Scientist: How does an antibody grip a surface where hydrophobic side chains lie among charged groups and exposed backbone? Any polar group it covers loses water and needs a new partner. That is the problem at this site, mostly strands and loops, on an ATP cone domain-containing protein from an unclassified Sphingobacterium.

The target sequence is: MLVKKYSGELVPFNSDSLRHSLTRSGANNEQVEKVYTQIKEKLFDGISTRELYQLAFEALKSQRNSFAARYSLKKHFVN

The starting antibody Fv is: VH: QVQLQQSGAELVKPGASVKLSCKASGYTFTRYDIYWVKQRPGQGLEWIGEIITKNGETNFNEKFKSKATLTVDKSSSTAYMQLSSLTSEDSAVYYCTRIPSKSYWGQGTLVTVSA VL: DIQMTQSPASLSVSVGETVTITCRASENIKNSVAWYQQKQGKSPQLLVYAASYLADGVPSRFSGSGSGTQYSLKINSLQSEDFGSYYCQHLKKKVKTFGGGTKLEIK

The two are predicted to dock like this:
């Protein structure tokens, strides 16, 4: 599977590079694999690097919003 | 089942124009750019240009910039190439293709330019 | 634009032989190269992408290698169905130039 850079270059998709970038965004190993699985389901041959970034951003946001919502509910019940 | 179905053979006179079609099926048309390739009889492959199906932007081999015009109709999932000011040098098979790690090519359209 | 110089232009070989076809790029293309097979009267089919990745369904007797400006397609133990024309193409820039082709003929 290839990814299209803005330059027009087509390069192989590198799953380890994607996982590394997700880890640098602050995700732990469990979060990285969940986000990666979501991204992988939406990948297609020739996907642009811009679209790949958008998928990664939306997947990270989905994980954080879910965790934040559950944490808030638990805190209210305790208080 | 990804398929690129090209229009039928053309017999045209020098100086005329011709418009070739490439109808895509079996996938989301706007996710993949369409490339056009020329092959003269007994000769190799020449990359003509591409159209970014999502927004209609094009990139051309310099050799073909004034010869070819690329367009798309998203509603019919069809890419088009118009060749203008035809000469005998334009007699060739023309392919459309979608990229790149899974190879899908149209069957080719023969264009014959004859007086 | 990047030029791709492919050699040889033609090659006459027997079934069972090993064949190597080469492409030289006019600049470093960082493995952004594909190889295609075209049989007489047919559309081209992808064999190799990213210099060394085999396309789906391509027999393991085909292999790609190289780096920088020099790339090769190798066919081990040639089969009768392998005769035809072979092309390299760079995928490094927006304009994606082909090599001149190699016609592989039966001896």
């Amino acid at each position: 599977m290839l990814v299209k850079k803005y330059s027009g270059e087509l390069v192989p998709f590198n799953s380890d590079s994607l996982r590394h970038s997700l880890t640098r965004s602050g995700a732990n190993n469990e979060q990285v694999e969940k986000v990666y699985t979501q991204i992988k389901e939406k990948l297609f041959d020739g996907i642009s690097t811009r679209e790949l970034y958008q998928l990664a951003f939306e997947a990270l946001k989905s994980q954080r919003n879910s965790f934040a919502a559950r944490y808030s509910l638990k805190k209210h019940f305790v208080n | 089942q990804v398929q690129l179905q090209q229009s039928g053979a053309e017999l045209v006179k020098p100086g005329a124009s011709v418009k070739l079609s490439c109808k895509a099926s079996g996938y989301t048309f706007t996710r993949y750019d369409i490339y056009w390739v020329k092959q003269r009889p007994g000769q190799g492959l020449e990359w003509i240009g591409e159209i970014i199906t999502k927004n209609g932007e094009t990139n051309f081999n310099e050799k073909f910039k004034s010869k070819a015009t690329l367009t798309v109709d998203k509603s019919s999932s069809t890419a088009y190439m118009q060749l203008s000011s035809l000469t005998s040098e334009d007699s060739a098979v023309y392919y459309c293709t979608r990229i790149p790690s899974k190879s899908y090519w149209g069957q080719g359209t023969l264009v014959t330019v004859s007086a | 634009d990047i030029q791709m110089t492919q050699s040889p232009a033609s090659l006459s070989v027997s079934v069972g032989e090993t064949v190597t076809i080469t492409c030289r790029a006019s600049e470093n293309i960082k493995n952004s190269v594909a190889w295609y097979q075209q049989k007489q009267g047919k559309s081209p089919q992808l064999l190799v992408y990213a210099a060394s990745y085999l396309a789906d369904g391509v027999p393991s007797r085909f292999s790609g290698s190289g780096s920088g400006t020099q790339y090769s397609l190798k066919i081990n133990s040639l089969q009768s169905e392998d005769f035809g024309s072979y092309y390299c193409q760079h995928l490094k820039k927006k304009v994606k130039t082909f090599g001149g082709g190699t016609k592989l003929e039966i001896k």

Colleague: Every structure and binding effect here is computed, and none is measured. Numbering runs sequentially along each chain, without an antibody scheme, and binder residues carry VH or VL. In the starting model, VL lies along target residues S7 to P12, and both chains meet target L2 and L10. VH reaches the target's F44 and D45 loop, while VH D33 and VH E50 form salt bridges with target K4.

Scientist: What does VL Y49L, in the framework, do?

Colleague: Predicted binding is weaker. The tyrosine rests against target L2 and hydrogen bonds to the backbone of target M1. Leucine has neither the ring nor the hydroxyl, which may explain the loss, though the model cannot place this design reliably.

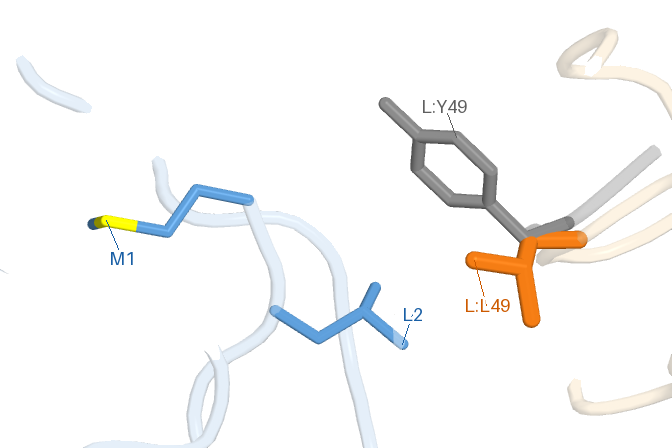
VL Y49L beside target M1 and L2, with the old side chain gray, the new one orange and target residues blue. Each close-up shows one of several predicted models, with close polar atoms joined by dashes; the description keeps to bonds found in a majority of the models.

Scientist: And VH S101L in CDR-H3 with VL L91K in CDR-L3?

Colleague: That design comes out behind in the prediction. VH S101 touches target L2 and hydrogen bonds to target D45 through both side chain and backbone. VL L91 lies against target L10, and their backbones share a hydrogen bond. The new pose is uncertain. Putting a charge beside a leucine could be costly, as could crowding the serine's space, but the two effects are not separated.

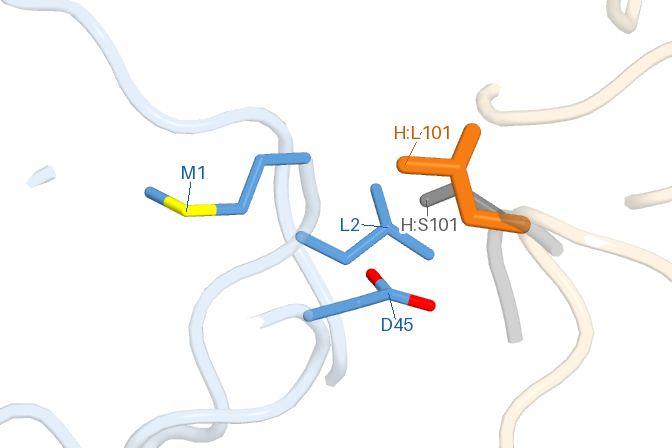
VH S101L with target M1, L2 and D45.

Scientist: How about VH R31W in CDR-H1 and VH K102Y in CDR-H3?

Colleague: Predicted affinity decreases. VH R31 leans on target F44, while VH K102 only grazes target D45. An aromatic ring can suit a phenylalanine neighbor, but no dependable pose shows such a pairing. The design also removes positive charge near an acidic residue, which might contribute.

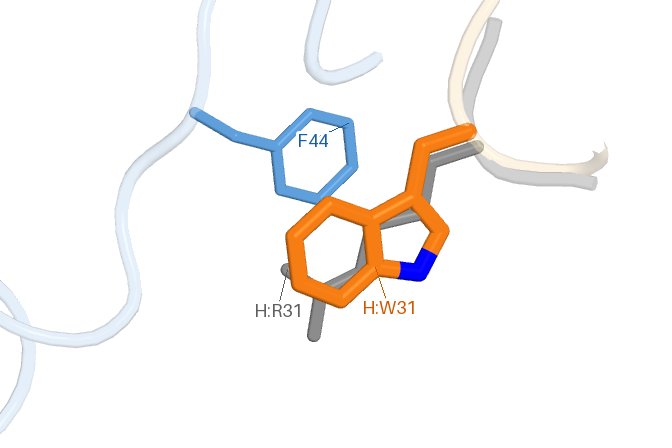
VH R31W with target F44.

Scientist: What happens with VL S32Y in CDR-L1 and VL Y53E in CDR-L2?

Colleague: The modelled interaction gets weaker. In the incumbent, still the starting design, VL S32 hydrogen bonds to target E9 and VL Y53 covers target P12. The new contacts are unresolved. Tyrosine may be too long to reproduce the serine's bond, and glutamate is probably a poor substitute for a ring lying against proline.

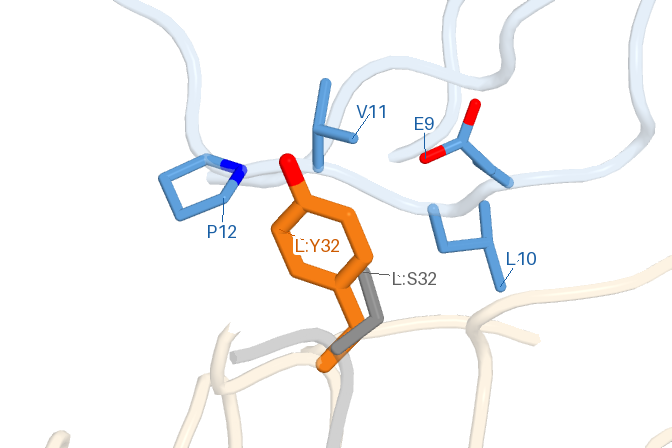
VL S32Y with target E9, L10, V11 and P12.

Scientist: What about VH S101A on its own?

Colleague: Predicted binding is about the same, so the incumbent stays. Alanine keeps the backbone hydrogen bond to target D45 but gives up the side-chain bond and the contact with target L2. Nearby, VH P100 loses touch with target L10. The serine hydroxyl therefore seems dispensable here, perhaps because its bond to the target does little more than replace one to water.

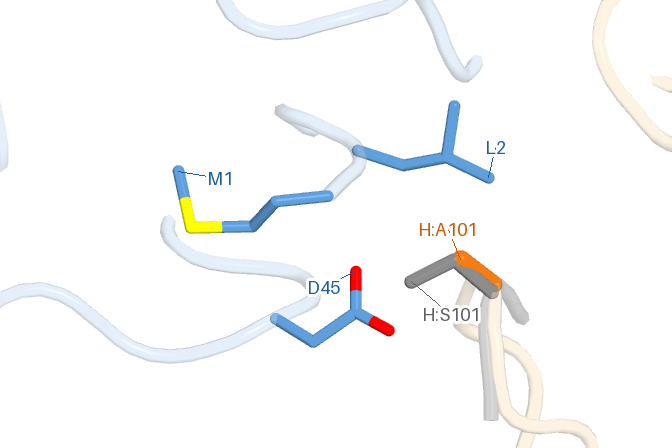
VH S101A with target M1, L2 and D45.

Scientist: Suppose the replacements are VH R31Y and VL L91Y.

Colleague: Predicted binding is far weaker. The original residues meet target F44 and L10 respectively, and the tyrosines cannot be positioned with confidence. Disturbing both hydrophobic contacts at once may be the trouble, through added bulk or an unpaired hydroxyl. Neither replacement can be blamed alone.

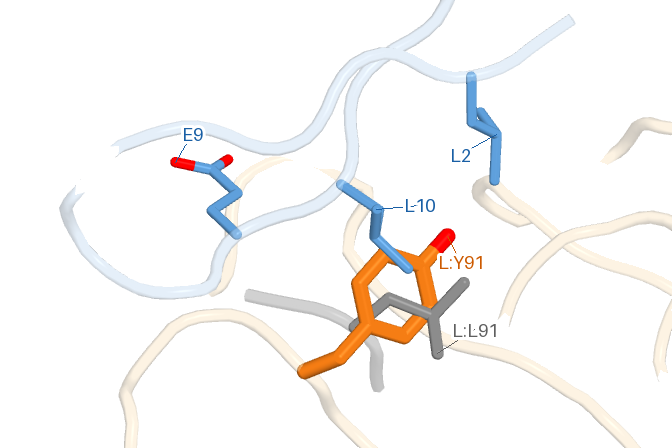
VL L91Y with target L2, E9 and L10.

Scientist: How does VH R31K fare alongside VL I29M and VL S32I, both in CDR-L1?

Colleague: The predicted effect is negative. Beforehand, VH R31 contacts target F44, VL I29 brushes target E9, and VL S32 hydrogen bonds to that glutamate. Isoleucine's side chain cannot supply this bond and might leave the carboxylate covered without a partner. That is only an inference, since the replacements come together and give no trustworthy pose.

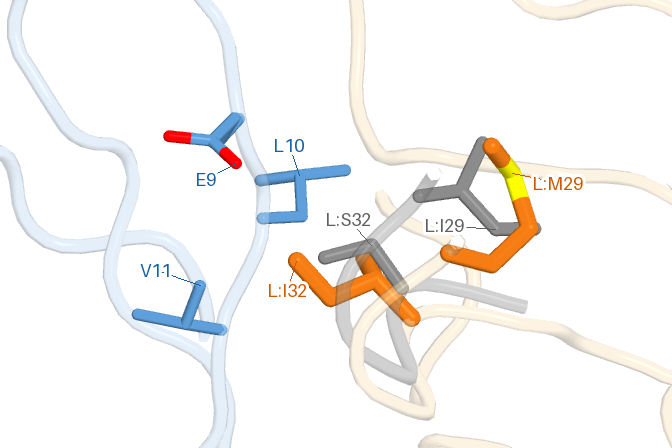
VL S32I and VL I29M with target E9, L10 and V11.

Scientist: And VL K92N, in CDR-L3?

Colleague: Predicted affinity decreases. The lysine runs alongside target E9 and forms a salt bridge with it. Where asparagine would sit is unclear, but it is shorter and neutral, so it cannot make an ion pair. As a lone replacement, it suggests that reach, positive charge or both matter here.

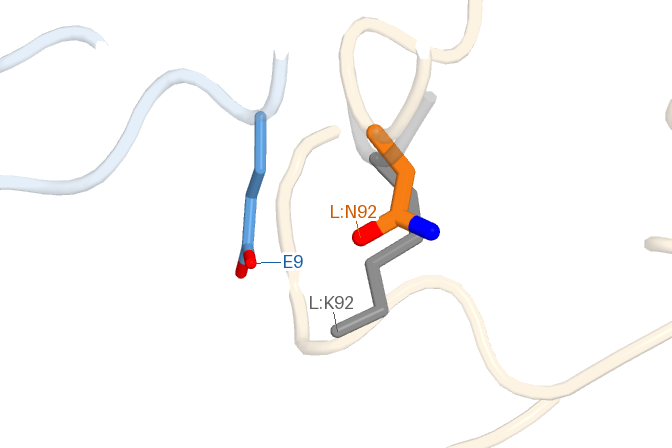
VL K92N with target E9.

Scientist: What does VH P100T do in CDR-H3?

Colleague: Predicted binding is stronger, and this design becomes the incumbent. Proline sits against target L2 and L10, whereas threonine contacts target D45 and hydrogen bonds to it. VH Y32 also gains a bond to the backbone of target D45. In exchange, VL Y49 loses its bond to target M1, and VL K96 its contact with target L10. A hydrogen-bond donor near the aspartate plausibly outweighs those losses, though freeing the loop from proline's ring could also help.

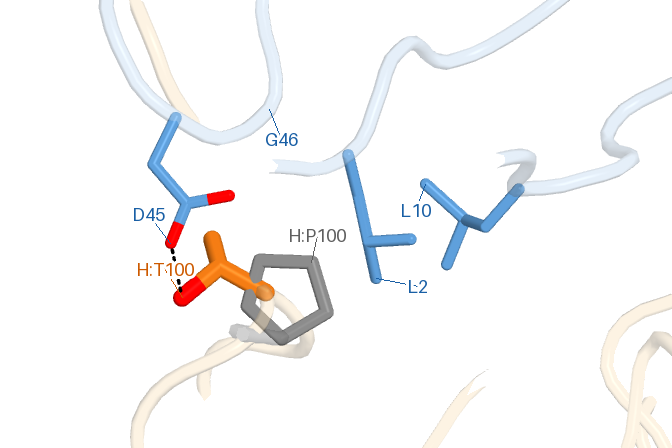
VH P100T with target L2, L10, D45 and G46.

Scientist: On that background, what about VL K93S in CDR-L3?

Colleague: The predicted effect is neutral, and the replacement is not kept. Lysine only skims target S7 and G8, and serine has similarly faint contact with those and with target E9. Elsewhere, VL K96 comes close to the like-charged target K4. The side chain at VL 93 appears to contribute little.

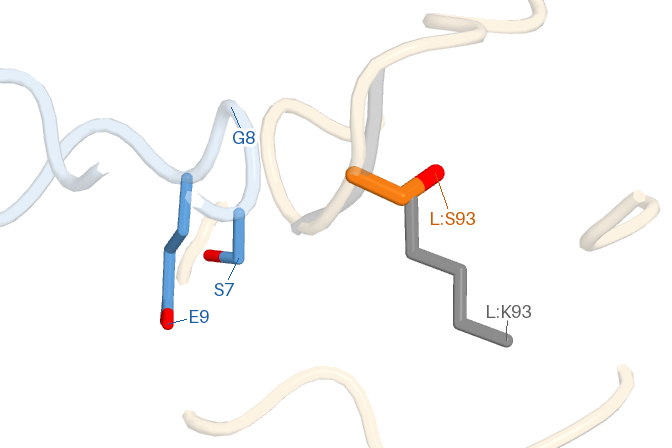
VL K93S with target S7, G8 and E9.

Scientist: And VL L91F, VL K93S and VL K96R together in that loop?

Colleague: They come out about level in the prediction, leaving the incumbent in place. VL F91 preserves leucine's packing and backbone bond with target L10, and VL S93 stays peripheral. VL R96 keeps lysine's hydrogen bond to the backbone of target G8 but lies near the positive target K4. VH Y32 loses its bond to target D45. The new side chains mostly repeat the old jobs, which fits the outcome.

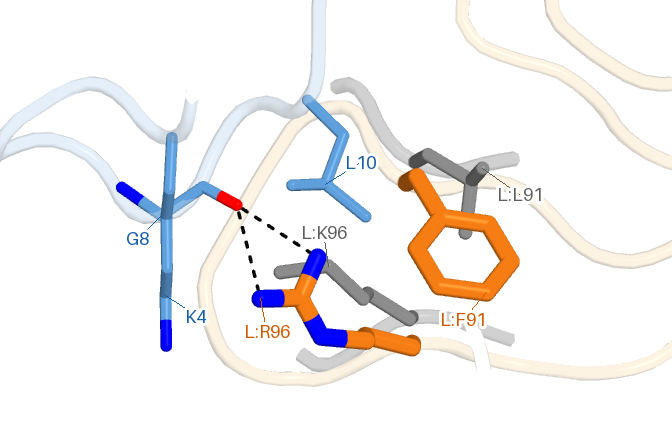
VL L91F and VL K96R with target K4, G8 and L10.

Scientist: What if VL K96R is paired with VL K30G in CDR-L1?

Colleague: Predicted affinity increases, and both join VH P100T in the incumbent. Arginine retains the bond to target G8 and adds contact with target L10, despite being close to target K4. VL K92 gains a backbone-to-backbone bond with target E9, while VH Y32 loses its bond to target D45. Neither lysine nor glycine at VL 30 touches the target consistently, though glycine might let its loop settle differently. Since VL K96R also appears in a level design, it cannot simply take the credit.

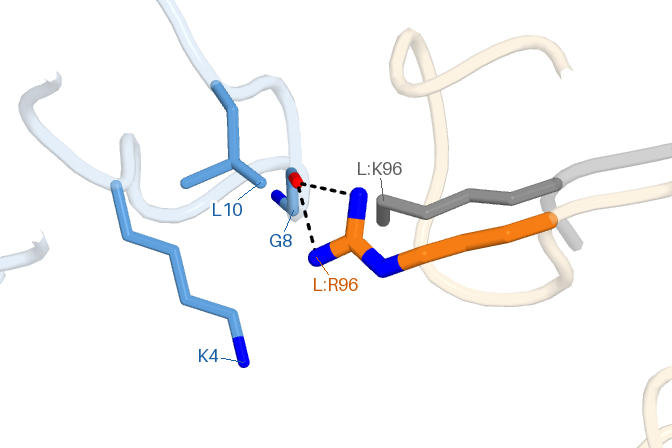
VL K96R with target K4, G8 and L10.

Scientist: How do VH I99K and VH K102R, both in CDR-H3, fare?

Colleague: The modelled interaction gets much weaker, so neither is kept. In the incumbent, VH I99 has only marginal contact with target L10, as VH K102 does with target D45. Those contacts hardly explain so large a drop, and the new arrangement is uncertain. The isoleucine may support the loop's shape, or a charge may be unwelcome so near target L10.

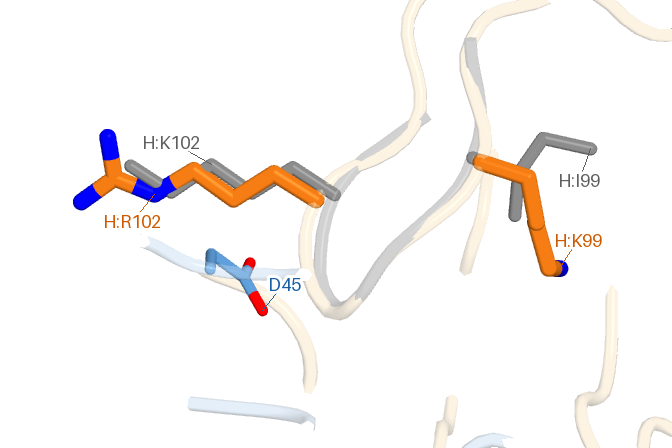
VH I99K and VH K102R with target D45.

Scientist: What about VH T53P and VH K54R in CDR-H2, with VL L91F?

Colleague: This design comes out ahead in the prediction, and all three are carried forward. VH 53 makes no lasting target contact before or after, and VH 54 just reaches target E51, on a helix, as either residue. VL F91 maintains the packing and backbone bond with target L10. Meanwhile, VH E50 loses its salt bridge to target K4, VH T100 its contact with target G46, and VL K92 its backbone bond to target E9. The contacts do not explain the gain. A stiffer CDR-H2 or fuller coverage of target L10 is possible, but neither is isolated.

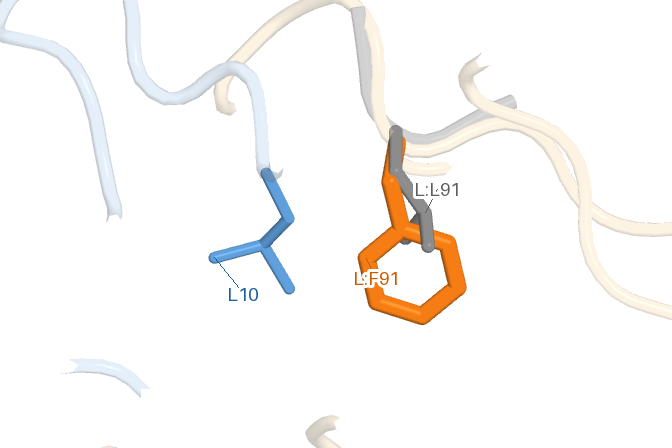
VL L91F with target L10.

Scientist: And VH I52Y, also in CDR-H2?

Colleague: Predicted binding is weaker, and the incumbent stands. Isoleucine and tyrosine both make only glancing contact with target K4. VL R96 is no longer close to that lysine, which should if anything ease repulsion, so the contacts leave this result unexplained.

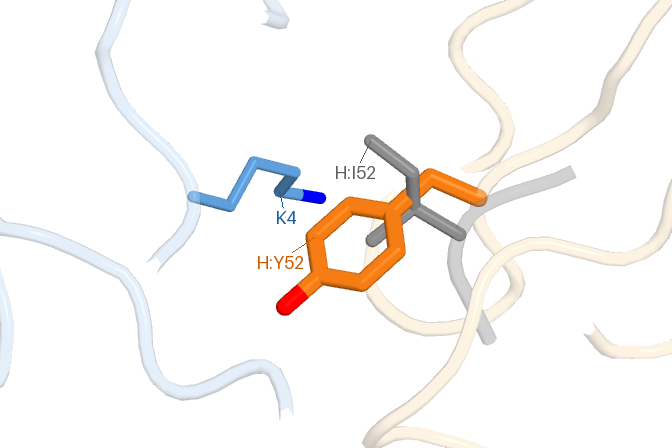
VH I52Y with target K4.

Scientist: Which design is best overall?

Colleague: The one carrying VH T53P, VH K54R, VH P100T, VL K30G, VL L91F and VL K96R. Its predicted binding is far stronger than the starting design's, with moderate confidence in the modelled interface.

Its sequence is: VH: QVQLQQSGAELVKPGASVKLSCKASGYTFTRYDIYWVKQRPGQGLEWIGEIIPRNGETNFNEKFKSKATLTVDKSSSTAYMQLSSLTSEDSAVYYCTRITSKSYWGQGTLVTVSA VL: DIQMTQSPASLSVSVGETVTITCRASENIGNSVAWYQQKQGKSPQLLVYAASYLADGVPSRFSGSGSGTQYSLKINSLQSEDFGSYYCQHFKKKVRTFGGGTKLEIK

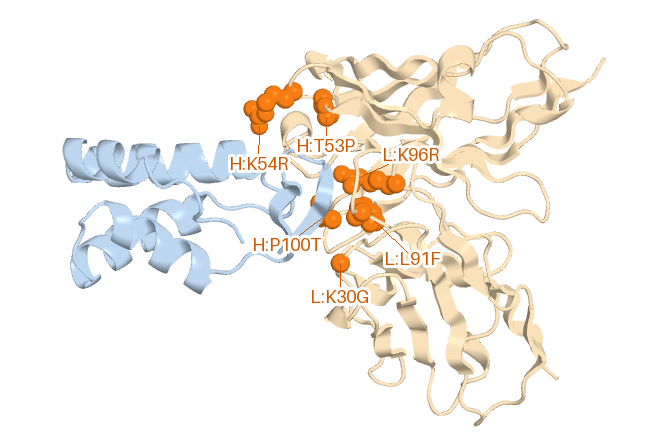
The whole final complex, with the target pale blue, the binder pale orange and side chains that differ from the start shown as orange spheres.

Scientist: So what does this target want from a binder?

Colleague: The predictions favor polar partners for its acidic residues. The clearest evidence comes from single replacements: threonine at VH 100, which bonds to target D45, and a long, positive lysine at VL 92 for target E9. The best design also keeps a small hydroxyl at VL 32 for target E9, an aspartate at VH 33 for target K4, and a long donor at VL 96 for the backbone of target G8. At VH 101, either serine or alanine allows the backbone bond to target D45.

Between these, the predictions favor covering the hydrophobic residues. That means tyrosine at VL 49 for target L2, VL A50 and VL Y53 around target P12, and leucine or phenylalanine at VL 91 for target L10, with their backbones bonded. Arginine at VH 31 stays against target F44.

They disfavor leucine at VL 49, asparagine at VL 92 and tyrosine at VH 52. More tentatively, because these replacements come only in combinations, they argue against lysine at VH 99, lysine or tyrosine at VL 91, glutamate at VL 53, bulk at VL 32 or VH 101, and replacing VH R31 or VH K102.